Interviewer: The site centers on a phenylalanine in one helix of our target, a DUF1844 domain-containing protein from a Gammaproteobacteria bacterium. The target sequence is: MSDEFQLSQQLFEDVKDAIQKHDSRARDDIIAAQYMAALIGLALAQQHMAPPKKRELLDQLGGFAGHVLNEVEQQQMPPPPAQDAFGVWRPGDA

The starting minibinder, our first template, is: ENILARGRRGMSRAAYERFKREMRRAYRRLLRLIARARSGEEIERIADRIIAEMRRIFRRYGGSARAYYLQLKLRVKIIAEVEAAA

Predicted complex (target, then binder):
Amino acid sequence: MSDEFQLSQQLFEDVKDAIQKHDSRARDDIIAAQYMAALIGLALAQQHMAPPKKRELLDQLGGFAGHVLNEVEQQQMPPPPAQDAFGVWRPGDA
Amino acid sequence: ENILARGRRGMSRAAYERFKREMRRAYRRLLRLIARARSGEEIERIADRIIAEMRRIFRRYGGSARAYYLQLKLRVKIIAEVEAAA
Repeated sequence: MSDEFQLSQQLFEDVKDAIQKHDSRARDDIIAAQYMAALIGLALAQQHMAPPKKRELLDQLGGFAGHVLNEVEQQQMPPPPAQDAFGVWRPGDA
Repeated sequence: ENILARGRRGMSRAAYERFKREMRRAYRRLLRLIARARSGEEIERIADRIIAEMRRIFRRYGGSARAYYLQLKLRVKIIAEVEAAA
């Protein structure tokens, strides 16, 4: 049906759970992210391709993570108010 | 549920479909050109040119995670095609 990338909160929690079985400190999202970054390196190391191509893919995966970060942050932002008397946008203030 | 499908400022469905068509057209051009290439060096130059074209297409459409993923997926396919042709 679709060849699009599927990212869900449940997938994120499942991966964290798996990591926590090895290191309970990975309940902290930053520690879990460190493990995820290490696993990316491991996966690329196992690929059958020239080392410069692996470096290219590593850079591209970092870029992908950056675009995901940007889009999720945009989803969390409230829409800007149409006008603010002081010229200051305030998140979450109706 | 797919978190990346819910963005208020994401790429529209129509824009994504146009983006996909342009990226796939570039990929098909790669396949045609490497089929006629006479050396590994020529194949590498063709791949570099198509990769640059794909970067231009991606930037023109304003960039989104789903668009970036398609570009990344095609990059992996290009690497595989270059290795197979060599």

Designer: Every complex here is a computer model, so each outcome is a prediction rather than a measurement. That phenylalanine is target F64. The binder's third helix lies across it, while the binder's opening loop runs beside target residues F5 to S8.

Interviewer: In that binder loop, R8 hydrogen-bonds to the target's M77 backbone and rests against P79, while R9 grazes target Q74. Are R8→Q and R9→G worth keeping?

Designer: No, predicted binding declines sharply, and no reliable pose emerges. Lost arginine reach or glycine's flexibility could be responsible.

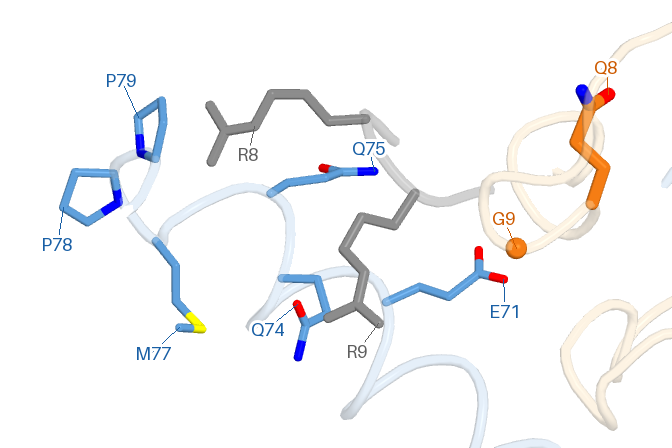
R8→Q and R9→G overlaid on the earlier pose near target Q74, M77 and P79, with old side chains gray, new ones orange and target residues blue. Throughout, dashed lines are the polar contacts of just the one model drawn; the text follows the consensus of the predictions, so the two can differ.

Interviewer: Nearby, binder R6 brushes target Q75. Does R6→Y strengthen, weaken or preserve binding?

Designer: Weakens, by this estimate. The tyrosine meets target E4 and F5 and bonds to the F5 backbone, but the binder sits differently, perhaps at a cost to the overall fit.

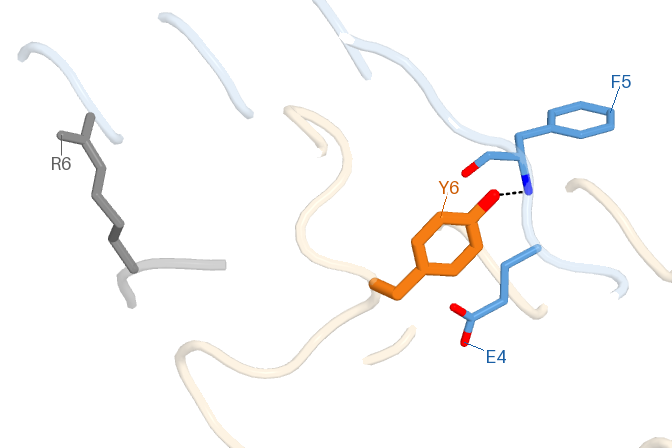
R6→Y beside target E4 and F5, with the old binder overlaid on the new pose.

Interviewer: On the third helix, binder Y68 hydrogen-bonds to target Q60 and covers G63, F64 and H67. How would Y68→N change the interaction?

Designer: It would weaken it greatly, the model suggests, leaving no dependable pose. Asparagine is probably too small and polar to cover the flat patch around that glycine.

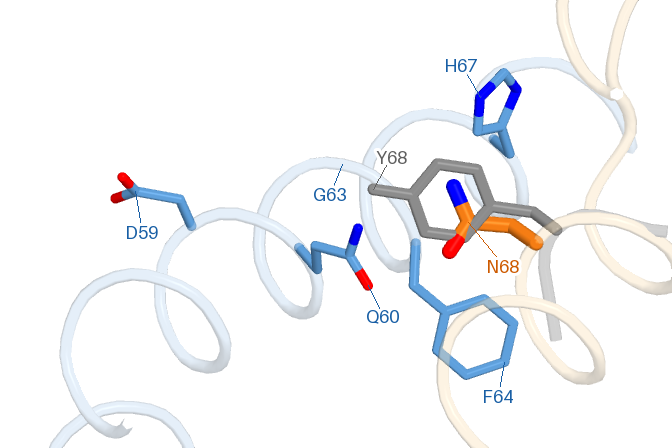
Y68→N facing target Q60, G63, F64 and H67.

Interviewer: Binder M11, in the loop, has no lasting target contact. Is M11→I worth adopting?

Designer: Not especially; predicted binding barely changes. Isoleucine also stays clear of the target, which may explain it, although binder R9 gains contact with target Q74 and binder G63 bonds to target H67. The template stands.

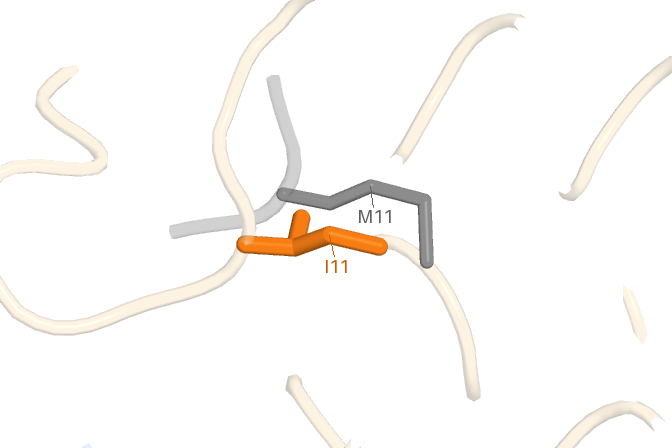
M11→I, with no target residue close enough to draw.

Interviewer: Binder R75, on the third helix, only skims target E56, L57 and Q60. What is your estimate for R75→W?

Designer: It strengthens predicted binding and becomes the template. Tryptophan settles against all three and target K53, and hydrogen-bonds to E56. Its broad ring probably buries their nonpolar parts, outweighing a lost salt bridge between binder E44 and target K53.

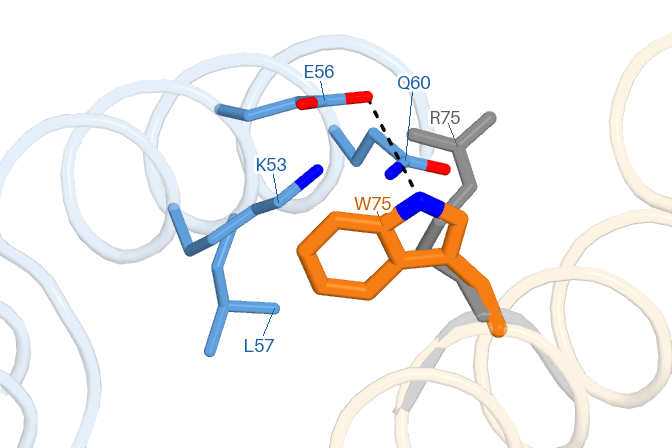
R75→W among target K53, E56, L57 and Q60.

Interviewer: Binder R66, on the same helix, initially paired with target E4 but now has no stable partner. What would R66→Q do?

Designer: It would strengthen the modelled interaction, so it joins W75 in the template. Glutamine nestles against target E4 and F5 and bonds to the F5 backbone. The shorter, neutral amide seems a better fit for this loop, even though binder R8 loses its bond to target M77.

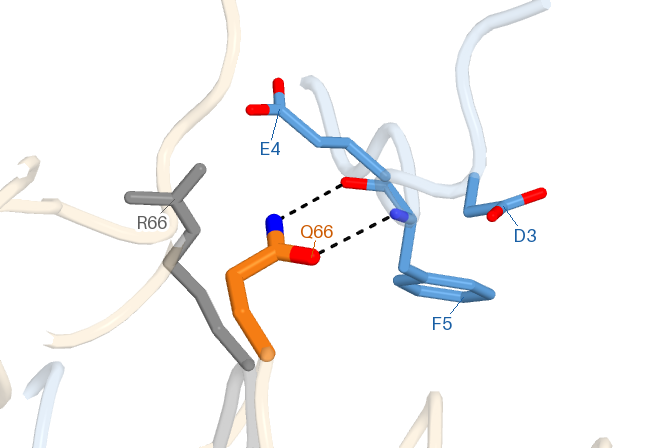
R66→Q beside target D3, E4 and F5.

Interviewer: Binder E1 grazes target L7 and S8, and third-helix L72 leans on target Q60. Would you keep E1→K with L72→F?

Designer: No, predicted binding falls steeply, with no convincing pose. The ring may crowd the interface, but the charge reversal could also contribute.

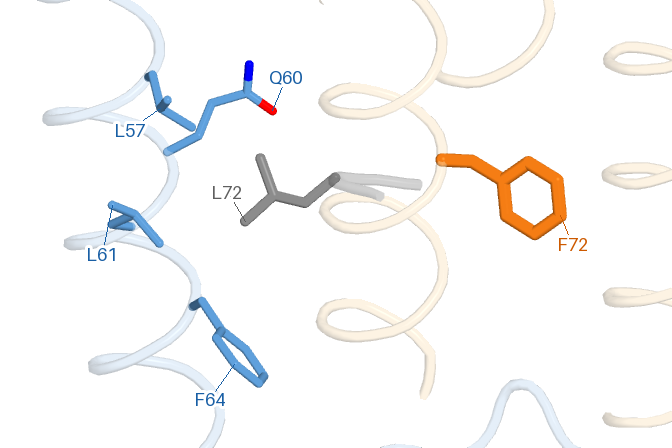
L72→F overlaid on the earlier pose near target L57, Q60, L61 and F64.

Interviewer: Binder N2 touches target Q6 and bonds to the F5 and L7 backbone; third-helix Y69 contacts target F5 and F64. Your estimate for N2→Q with Y69→R?

Designer: Much weaker binding is predicted, and the pose becomes uncertain. A longer amide may miss the backbone, and arginine puts a charge against nonpolar rings. This round cannot separate them.

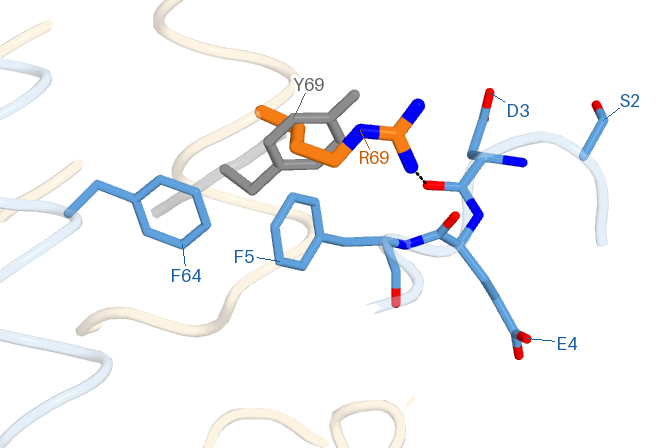
Y69→R near target E4, F5 and F64.

Interviewer: Back to binder L72, against target Q60. How would L72→N alone affect things?

Designer: It would greatly weaken the computed interaction. Asparagine still touches Q60 and adds a bond to its backbone, but that probably cannot replace a leucine beside the target's nonpolar L57, L61 and F64.

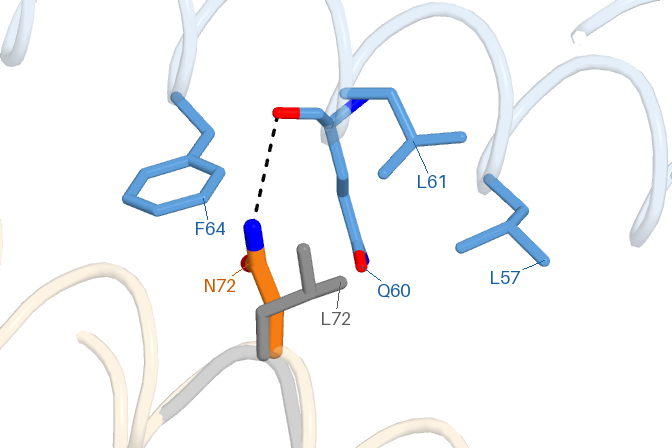
L72→N near target L57, Q60, L61 and F64.

Interviewer: Binder E1 brushes target L7 and S8, while loop residue L4 sits against target F5, L7 and V68. Are E1→R and L4→F worth having?

Designer: No, predicted binding declines. Arginine remains peripheral, phenylalanine keeps those partners and adds target E71, and binder R9 bonds to the target's Q74 backbone. These contacts don't explain the decline.

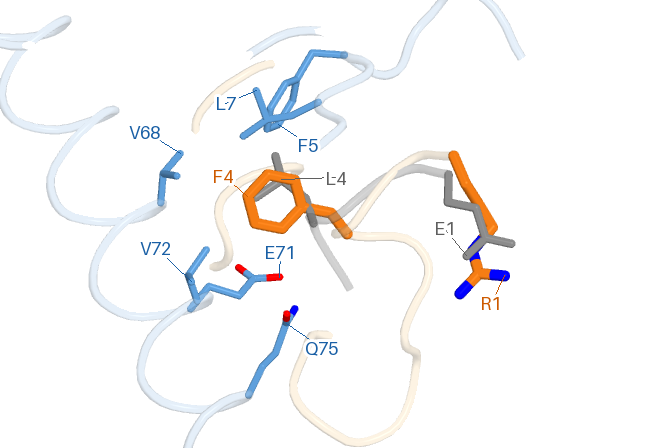
L4→F and E1→R, with target F5, L7, V68 and E71.

Interviewer: Binder R6 now has no regular partner, and Y69 lies against target F5 and F64. How do you rate R6→K with Y69→R?

Designer: Far weaker, by this estimate, with no trustworthy pose. Y69→R is common to this round and an earlier steep loss, making it the likelier cause, though it is not isolated.

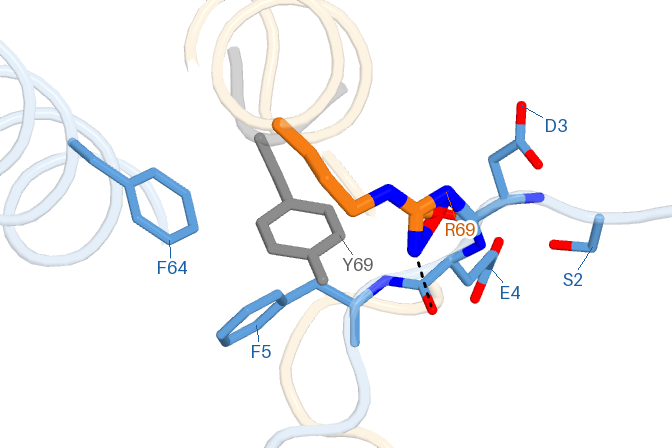
Y69→R beside target D3, F5 and F64.

Interviewer: Binder I3 contacts target L7 and S8, and its backbone bonds to L7 and Q75. Binder F58, on the second helix, touches target H67. What would I3→K with F58→L do?

Designer: They would weaken predicted binding severely, and no clear pose survives. Lysine may disturb the loop pairing, while leucine may fall short of the histidine.

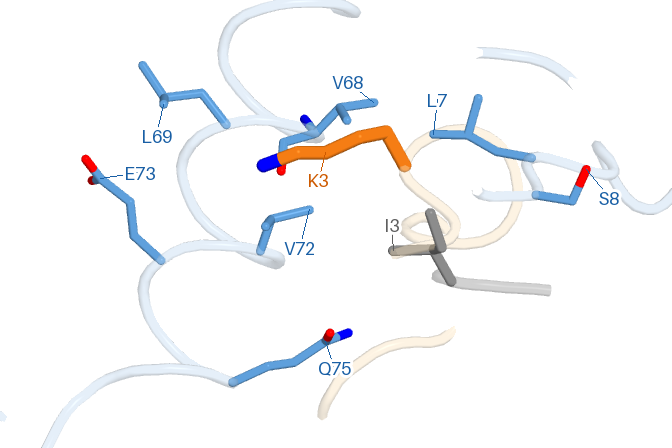
I3→K overlaid on the earlier pose near target L7, S8, V72 and Q75.

Interviewer: Binder L4 contacts target F5, L7 and V68; Y68 bonds to the target's Q60 backbone and covers the stretch to H67. Would you adopt L4→F with Y68→R?

Designer: No, predicted binding drops sharply. Phenylalanine again reaches E71. Arginine bonds to Q60 and touches F64 and H67, but leaves target G63 uncovered. That may matter, although both changes could contribute.

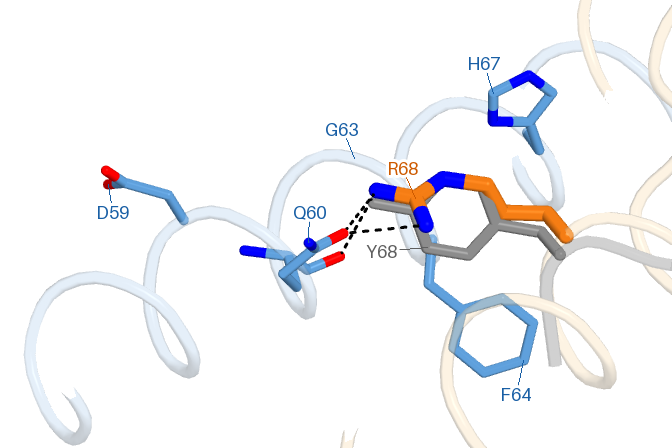
Y68→R facing target Q60, G63, F64 and H67.

Interviewer: In the opening loop, binder E1 skims target L7 and S8, and A5 has no consistent contact. Your estimate for E1→D with A5→Y?

Designer: They weaken predicted binding greatly. Aspartate grazes target Q10, while tyrosine meets target F5, L7, V68, E71 and V72. The loop pairing slips, and binder N2 loses its bonds to target F5 and L7. Tyrosine may be displacing the loop to claim L4's site.

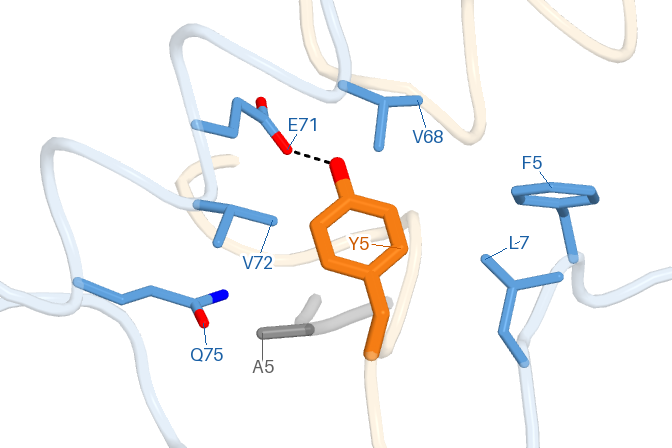
A5→Y near target F5, L7, V68 and E71, with the old binder overlaid on the new pose.

Interviewer: What would Y69→F alone do to the binder's contact with target F5 and F64?

Designer: It would weaken the modelled interaction drastically, leaving no credible pose. Only the hydroxyl is removed, so a ring alone appears insufficient. Tyrosine's contacts don't reveal why.

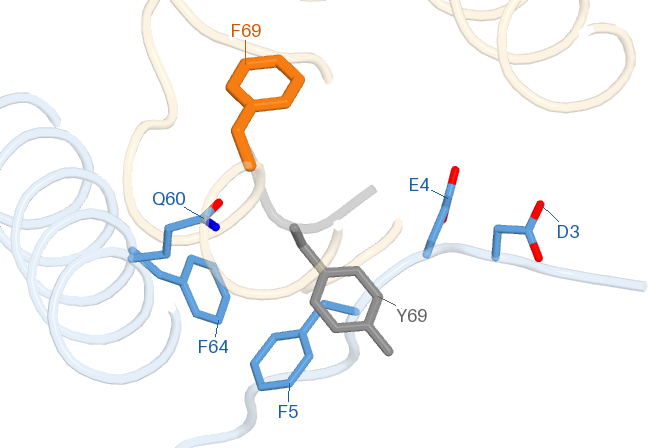
Y69→F overlaid on the earlier pose near target D3, F5 and F64.

Interviewer: Binder F58 touches target H67, and Y68 spans target Q60 to H67. Are F58→L and Y68→M worth keeping?

Designer: No, predicted binding declines. Leucine loses hold of H67. Methionine covers tyrosine's patch but lacks its bond to the Q60 backbone. Either loss could matter.

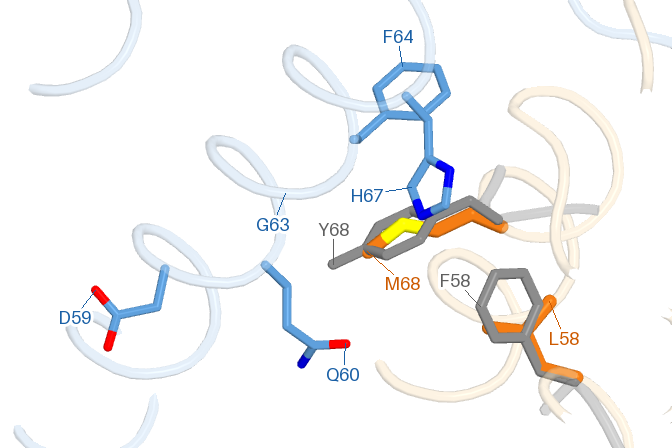
Y68→M and F58→L, with target Q60, G63, F64 and H67.

Interviewer: Binder F58 rests against target H67, and loop residue G62 has no persistent contact. Your estimate for F58→Y with G62→R?

Designer: They strengthen predicted binding, and both enter the template. Tyrosine hydrogen-bonds to H67, while arginine finds no steady target partner. The bond is a plausible reason, but replacing glycine could also stiffen the loop.

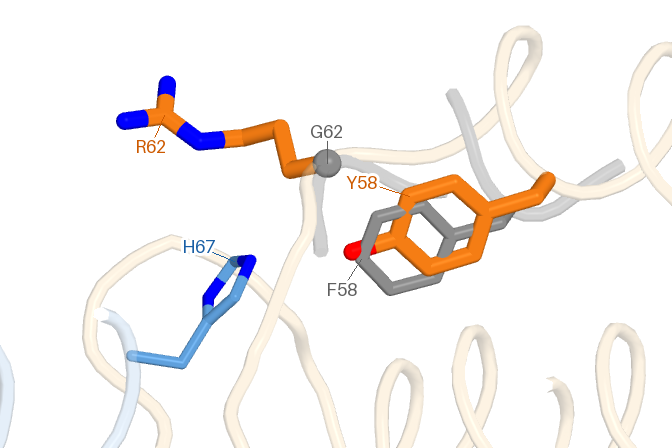
F58→Y and G62→R, with target H67.

Interviewer: Which design comes out best overall?

Designer: The one carrying R75→W, R66→Q, F58→Y and G62→R. It has a confidently modelled interface and is predicted to bind far better than the start: ENILARGRRGMSRAAYERFKREMRRAYRRLLRLIARARSGEEIERIADRIIAEMRRIYRRYRGSAQAYYLQLKLWVKIIAEVEAAA

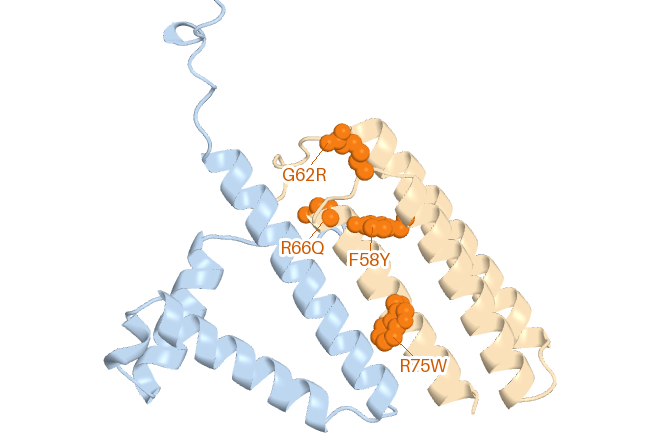
The final complex, with the target pale blue, the binder pale orange and side chains that differ from the start as orange spheres.

Interviewer: So what does this target want from a binder?

Designer: The predictions favor a third helix with tyrosine at 68 over target Q60 to H67, tyrosine at 69 against target F5 and F64, and leucine at 72. They favor a broad tryptophan at 75 beside target K53, E56 and L57, and a neutral glutamine at 66 for the target's F5 backbone. Tyrosine at binder 58 suits target H67, though it is only seen alongside R62.

They also favor keeping binder N2, I3 and L4 along the target's opening loop. Avoid asparagine at 68 or 72 and even phenylalanine at 69, and be wary of extra bulk in the binder's opening loop. Added contacts there, and a new hydrogen bond at 72, come with weaker predicted binding, so the fit seems to matter more than the number of contacts.